Minibinder design review: a Bacillota thioesterase-like protein

The target is the fluoroacetyl-CoA-specific thioesterase-like domain-containing protein from Bacillota.

Target sequence: MKEIKLHTKLTKKITVEESMLASHVGSGIVDVYATPMMIALMENTAAACLNQFLEEGETSVGVMMRTTHDAATPAGMTVTAEVEITAVDRKKVSFHIIARDERDLIGTADHDRFIVKKEAFEAKALSKLENS

Starting binder: SIEDMSDEEIKELFRENADGLEVELEADAGVEFYFRVEEEGNDKTLFLRAVDEDGTEKDNELEMIVDDPEEFYEPAVNLAKQFLAEQ

In silico complex, binder last:
């Protein structure tokens, strides 16, 4: 892996679609932006931010996500997730994440990812299907 | 199109256009693709924007504080390629 620059920020922006609502995802019955979809955007943004420093064959996997979802967002509104790299400890990278819609802060998170070799990590996970 | 450019070609394009003005690049599959590079001393930002055939817009903004400009442009190219692959 290359040198990871502390305090690097990445922001992603998306529009909330009907498929992302709690009622459609199955996480609730209300027609608002689903919490798991906000968390997925947060994680995707953190992974993308870290990926810029990784070499071929490397990736990262999430190992902790602590988040709050503090405001509701309707379909059609845009949401941004901003991640910041706050710490690097060997292969563990920590992030602070803020999500906003067009009006409000809607969520925050602290998130950790581990840098791994993609094929080796996948092979280890798949080995669980084998008899010992 | 940007999909046909080498990493070095994209890096040079970003370097040459670090004036804060938005540049449209040709992309495959009917996606409108735009970038903008801003520099304020050591604080460098890449903005990426894509608009699909349905008019849906997605944006990425990368900000880094770097002493050596090359520490920005290599990650910037990686981000641009990743962003395009997600469209």
């Amino acid at each position: 892996m290359k040198e990871i620059k502390l305090h690097t920020k990445l922001t992603k922006k998306i529009t909330v679609e009907e498929s992302m609502l709690a009622s459609h995802v199955g996480s609730g019955i209300v027609d608002v932006y689903a919490t798991p979809m906000m968390i997925a955007l947060m994680e995707n943004t953190a992974a993308a931010c870290l990926n810029q420093f990784l070499e071929e064959g490397e990736t990262s996997v999430g190992v902790m996500m602590r988040t709050t979802h503090d405001a509701a967002t309707p379909a059609g509104m845009t949401v941004t997730a901003e991640v910041e790299i706050t710490a690097v400890d060997r292969k563990k990278v920590s992030f602070h994440i803020i999500a906003r819609d067009e009006r409000d802060l809607i969520g925050t998170a602290d998130h950790d990812r581990f840098i791994v070799k993609k094929e080796a990590f996948e092979a280890k996970a798949l080995s669980k299907l084998e008899n010992s | 199109s940007i999909e046909d450019m080498s990493d070095e070609e994209i890096k040079e394009l970003f370097r040459e256009n670090a004036d804060g003005l938005e540049v449209e690049l040709e992309a495959d599959a009917g996606v409108e693709f735009y970038f903008r590079v801003e520099e304020e001393g050591n604080d460098k930002t890449l903005f990426l924007r894509a608009v699909d055939e349905d008019g849906t817009e997605k944006d990425n903004e990368l900000e880094m504080i770097v002493d050596d400009p090359e520490e920005f442009y290599e990650p910037a190219v990686n981000l641009a390629k990743q962003f395009l692959a997600e469209q």

All structures and binding outcomes here are computed predictions, not experimental measurements.

1. The first mutant is Leu62Lys/Glu74Lys. Leu62, in the binder's fourth strand, rests against target Gln52, and Glu74, in its second helix, forms a salt bridge with target Lys2. With these swaps, the binder likely ranks far below the starting design, which remains the current lead. No reliable complex emerges, perhaps because both new lysines face an already lysine-rich surface.

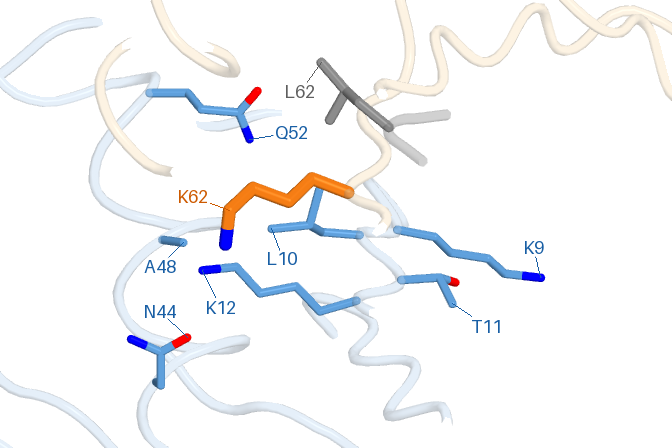
Leu62Lys overlaid on the earlier pose, with the old side chain gray, the new one orange and target residues, including Leu10 and Gln52, blue. Each close-up shows one of several predicted models, with close polar atoms joined by dashes; some don't hold up in repeat predictions, and the text doesn't count them.

2. Met64Tyr/Glu74Trp/Leu79Met alters the Glu74 bridge and two nonpolar contacts: fourth-strand Met64 lies against target Lys5, Thr8 and Phe53, and second-helix Leu79 against target Leu10 and Gln52. The computed verdict is strongly detrimental. The binder cannot be placed with confidence. The aromatic rings may be too bulky, though no single swap can be blamed.

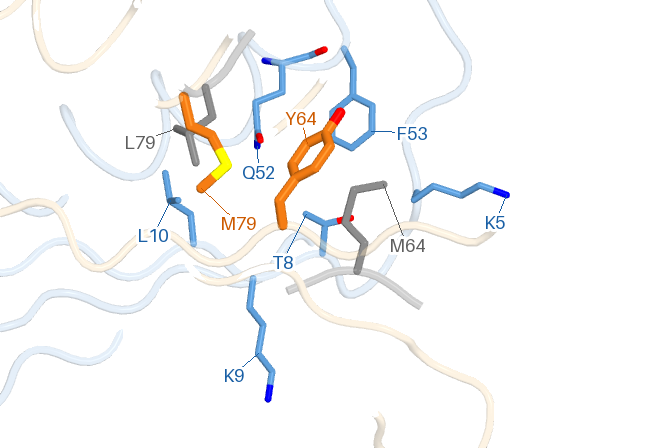
Met64Tyr and Leu79Met overlaid on the earlier pose, near target Thr8, Leu10, Gln52 and Phe53.

3. Glu71Ala/Leu79Gln changes the same leucine and second-helix Glu71, which pairs with target Lys5 but also lies near the like-charged target Glu3. If these swaps are introduced, the prediction is severe impairment. No dependable binding mode remains, plausibly because a salt bridge goes and a polar amide meets target Leu10.

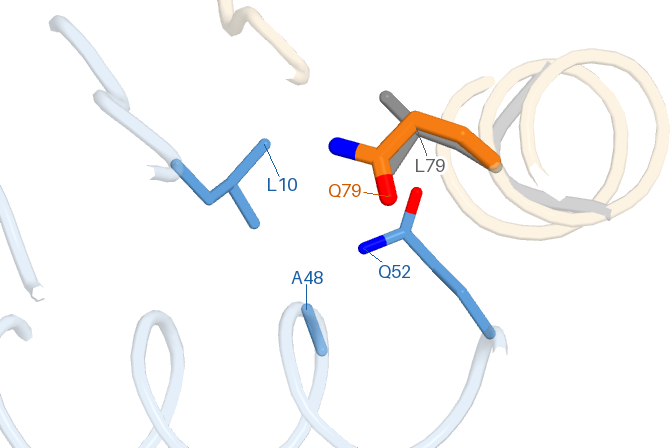
Leu79Gln overlaid on the earlier pose, near target Leu10, Ala48 and Gln52.

4. Asp59Asn/Leu62Tyr changes two fourth-strand residues. Asp59 holds target Lys13 through a backbone hydrogen bond, packing and a salt bridge, while Leu62 touches target Gln52. Predicted target engagement is greatly reduced relative to the current lead. The binder's placement becomes uncertain, which could reflect the lost charge, crowding by tyrosine, or both.

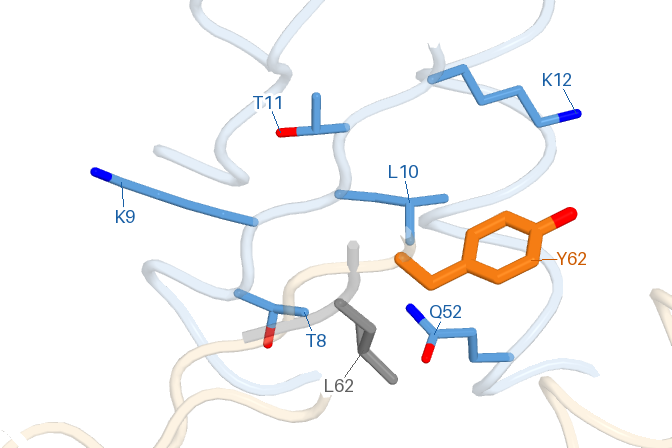
Leu62Tyr near target Thr8 through Lys12 and Gln52.

5. Leu62Gln/Gln82Val replaces that leucine and second-helix Gln82, which touches target Ala48 and hydrogen-bonds to target Asn51. Following these swaps, the modelled complex is far less stable and has no trustworthy geometry. Valine's side chain cannot hydrogen-bond and glutamine makes a nonpolar position polar, so either could contribute.

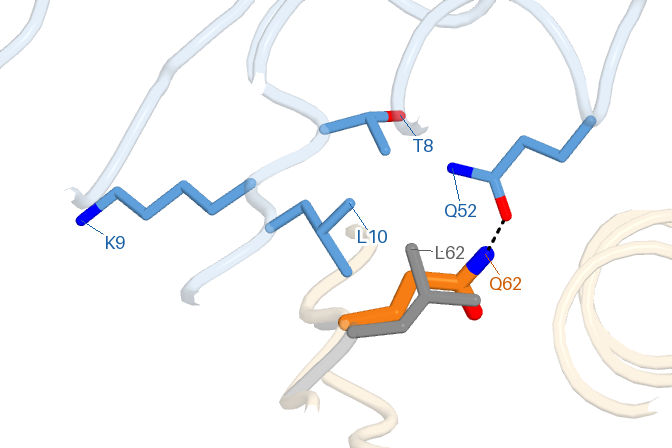
Leu62Gln near target Thr8, Lys9, Leu10 and Gln52.

6. Glu39Leu sits in the binder's second strand, where the glutamate has no persistent contact with the target. With this swap, the binder likely ranks above the current lead, and the mutant takes its place. Leucine makes no lasting contact either. Binder Glu71 no longer lies close to target Glu3, which may ease repulsion, but direct contacts do not explain the gain.

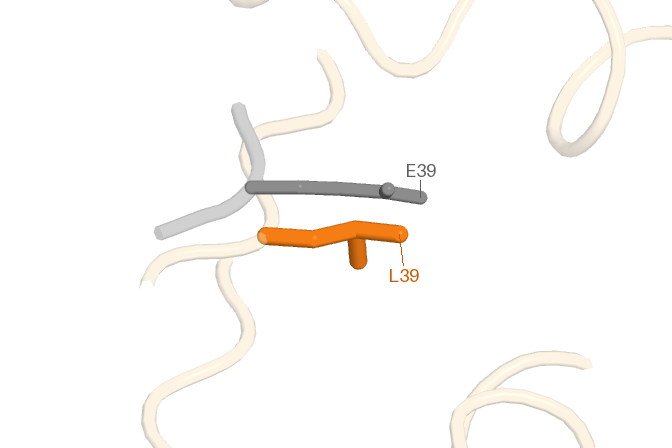
Glu39Leu, with no target residue near enough to draw.

7. Leu62Pro/Leu79Tyr replaces both binder leucines that meet target Gln52, the second of which also touches target Leu10. The computed verdict is strongly detrimental, and no credible docked arrangement is found. Proline probably distorts the strand that pairs with the target, and tyrosine may not fit the space leucine fills.

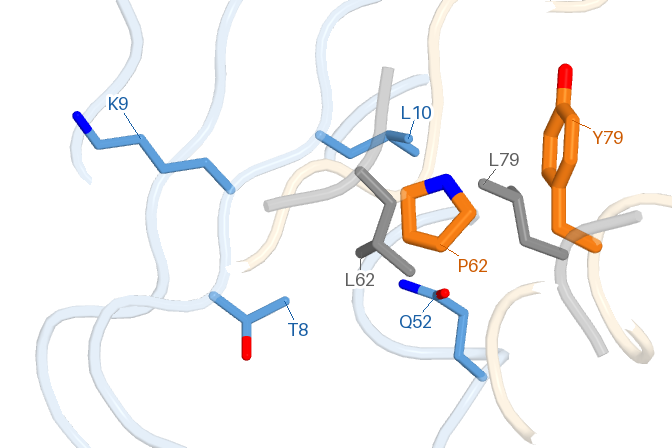
Leu62Pro/Leu79Tyr overlaid on the earlier pose, near target Leu10 and Gln52.

8. Asp59Ser/Glu71Pro/Glu86Gln removes three binder acids, which pair with target Lys13, Lys5 and Lys12 respectively. If these swaps are introduced, binding is expected to suffer badly. The model gives no reliable complex. Lost charge attraction is a likely cause, although proline could also disturb the second helix.

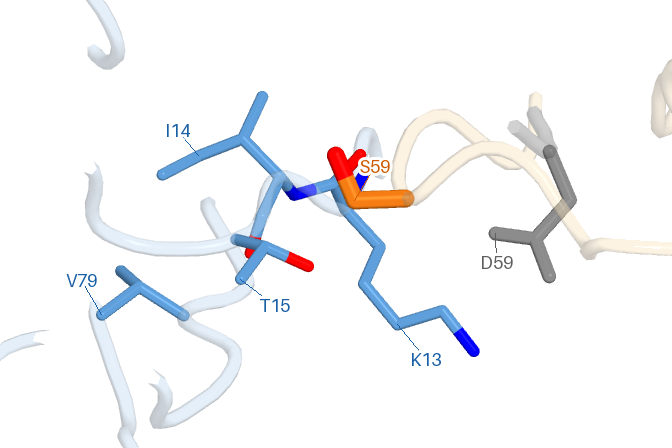
Asp59Ser overlaid on the earlier pose, near target Lys13, Ile14 and Thr15.

9. Lys58Tyr/Asn60Gln lies in the fourth strand, where Lys58 has no consistent target partner and Asn60 leans on target Lys12. Predicted target engagement is improved, and both swaps join Glu39Leu in the current lead. Gln60 keeps the same contact and Tyr58 gains no steady one, so the contacts leave the reason open. Removing a positive charge near the target's lysines may help.

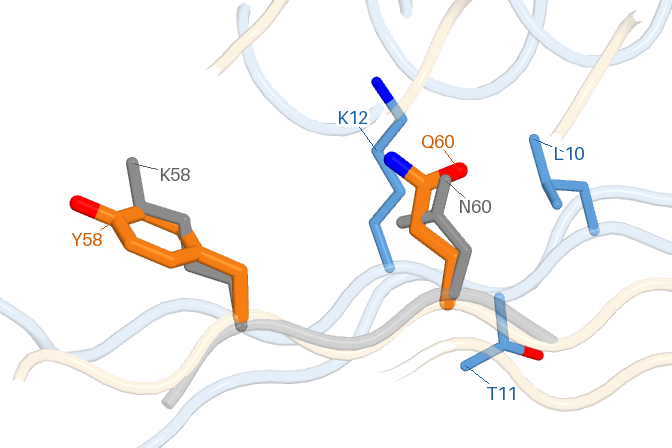
Lys58Tyr/Asn60Gln near target Leu10, Thr11 and Lys12.

10. Leu21Ala/Asp59Glu/Asn78Phe spans three parts of the binder. Loop residue Leu21 has no regular target contact, Asp59 pairs with target Lys13, and second-helix Asn78 touches target Gln52 and hydrogen-bonds to its backbone. Following these swaps, the modelled complex is more stable, and all three are carried forward. Ala21 still has no partner, Glu59 keeps the salt bridge and regains the starting design's backbone bond, and Phe78 lies against target Asn51 and Gln52. Binder Glu63 now packs against target Lys9 and binder Gln82 bonds to the backbone of target Ala48, while binder Glu74 loses its packing with target Lys2. The ring and the longer acid may seat the binder better, but neither is tested alone.

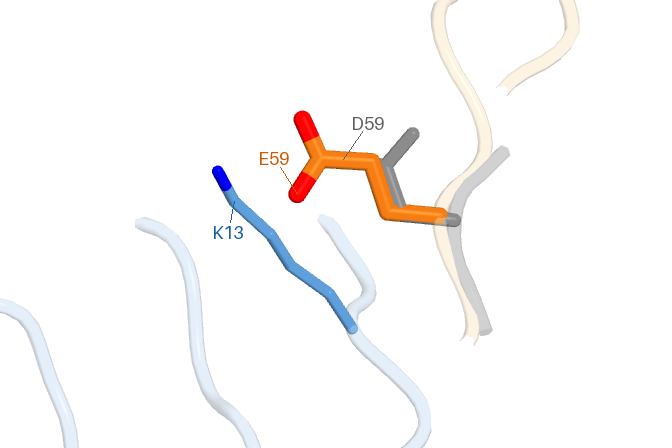
Asp59Glu beside target Lys13.

11. Glu63Lys/Val66Ser changes fourth-strand Glu63, which touches target Lys9 and pairs with its backbone, and loop residue Val66, which touches target Lys5. With these swaps, the binder likely ranks below the current lead. Lys63 keeps only the backbone bond, and Ser66 loses its hold. Binder Met64 and Leu79 also lose contact with target Thr8 and Leu10 respectively, suggesting that repulsion or lost nonpolar surface loosens the wider interface.

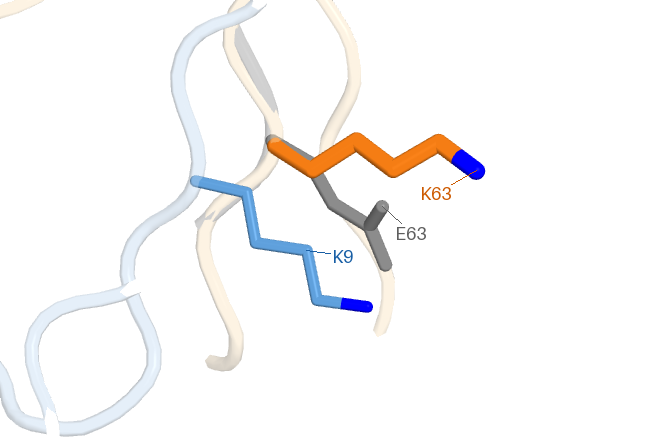
Glu63Lys beside target Lys9.

12. Glu59Val/Phe78Glu/Gln82Glu replaces the acid paired with target Lys13 and two helix residues that together cover target Ala48, Asn51 and Gln52. The computed verdict is detrimental. Val59 keeps the backbone bond and packing, while binder Glu57 takes over the salt bridge. Glu78 makes no lasting contact, and Glu82 retains only the bond to target Asn51. Extra acid seems a poor substitute for packing on this uncharged patch.

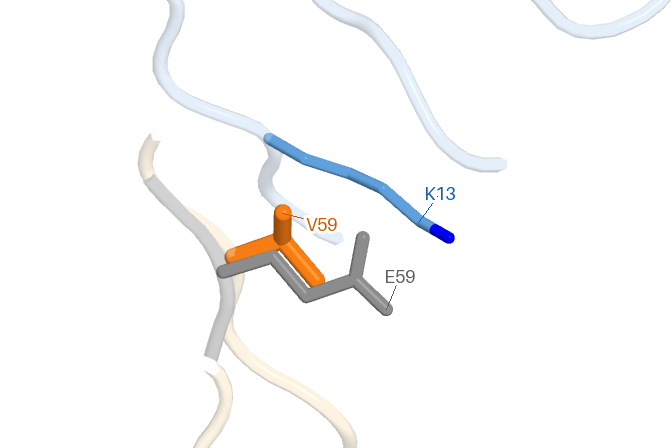
Glu59Val beside target Lys13.

13. Gln60Asp/Glu71Asp shortens two binder side chains, the first resting on target Lys12 and the second bridging to target Lys5. If these swaps are introduced, the prediction is severe impairment, with no well-defined complex. Charge alone appears insufficient: reach may matter, and aspartate generally suits strands and helices less well.

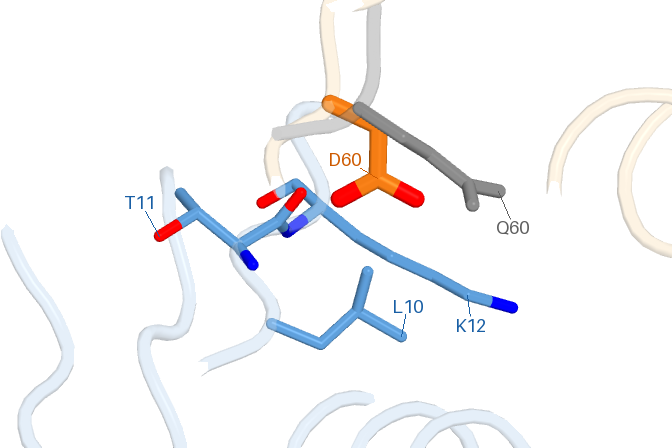
Gln60Asp overlaid on the earlier pose, near target Leu10, Thr11 and Lys12.

14. Gln82Arg replaces the glutamine that fits against target Ala48 and hydrogen-bonds to both its backbone and target Asn51. Predicted target engagement is reduced relative to the current lead. Arginine only grazes Asn51, and although binder Leu62 gains contact with target Gln52, binder Glu86 loses its bridge to target Lys12. The site seems to suit a neutral amide of glutamine's length.

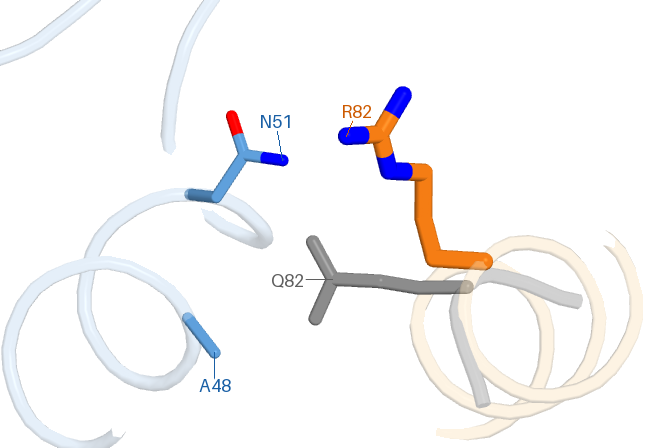
Gln82Arg near target Ala48 and Asn51.

15. Glu86Trp changes the acid near the end of the second helix that pairs with target Lys12. Following this swap, the modelled complex is far less stable, and the binder has no convincing placement. The salt bridge probably matters, though its loss cannot be separated from tryptophan's bulk.

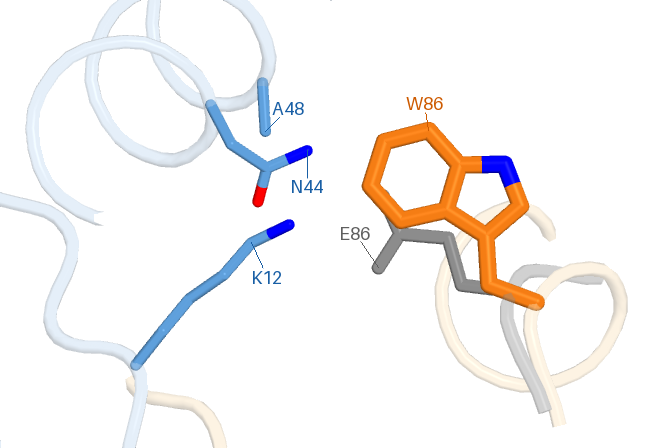
Glu86Trp overlaid on the earlier pose, near target Lys12, Asn44 and Ala48.

16. In Leu62Glu/Glu63His/Gln82Leu, the outgoing Leu62 only brushes target Thr8, Lys9, Leu10 and Gln52, Glu63 pairs with target Lys9, and Gln82 bonds to target Ala48 and Asn51. With these swaps, the binder likely ranks far below the current lead. No reliable complex is found, possibly because a charge enters a sheltered position while the glutamine's hydrogen bonds disappear.

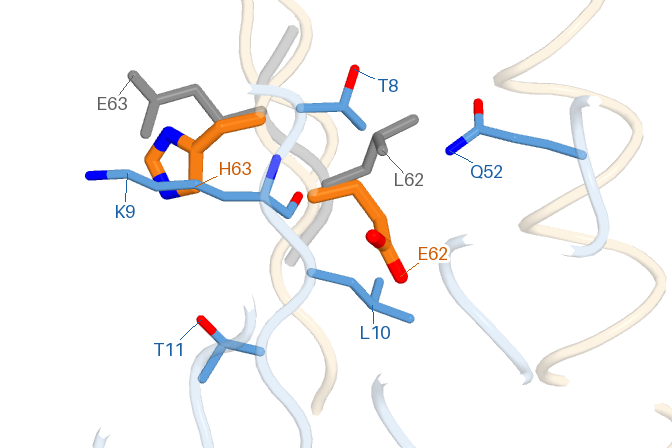
Leu62Glu and Glu63His overlaid on the earlier pose, near target Lys9, Leu10 and Gln52.

The best design is mutant 10, which carries Leu21Ala/Glu39Leu/Lys58Tyr/Asp59Glu/Asn60Gln/Asn78Phe. It is predicted to bind far better than the starting design, with a confidently modelled interface.

Final binder: SIEDMSDEEIKELFRENADGAEVELEADAGVEFYFRVELEGNDKTLFLRAVDEDGTEYEQELEMIVDDPEEFYEPAVFLAKQFLAEQ

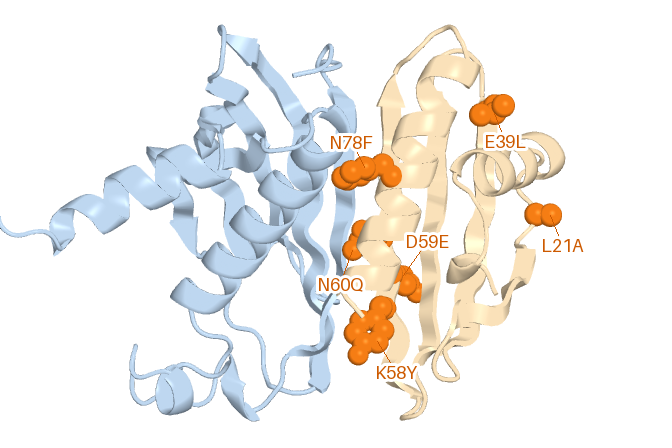
The whole final complex, with the target pale blue, the binder pale orange and side chains that differ from the start as orange spheres.

The predictions favor a binder strand whose backbone at positions 59, 61 and 63 pairs with target Lys13, Thr11 and Lys9. Around it, they favor glutamates at binder positions 59, 71, 74 and 86, reaching target Lys13, Lys5, Lys2 and Lys12, with binder Gln60 also resting on that last lysine. Nonpolar binder residues supply packing: Met64 and Val66 around target Lys5, and Pro75, Phe78 and Leu79 around target Gln52. Binder position 82 does best as glutamine, bonding to target Ala48 and Asn51.

Leucine is the safest choice at binder positions 62 and 79, since every mutant altering either is predicted to bind far worse, although each also carries other swaps. The predictions argue most directly against Gln82Arg and Glu86Trp. Combined swaps also caution against new lysines facing the target, prolines in the contacting strand or helix, and shortening positions 60 and 71 to aspartate.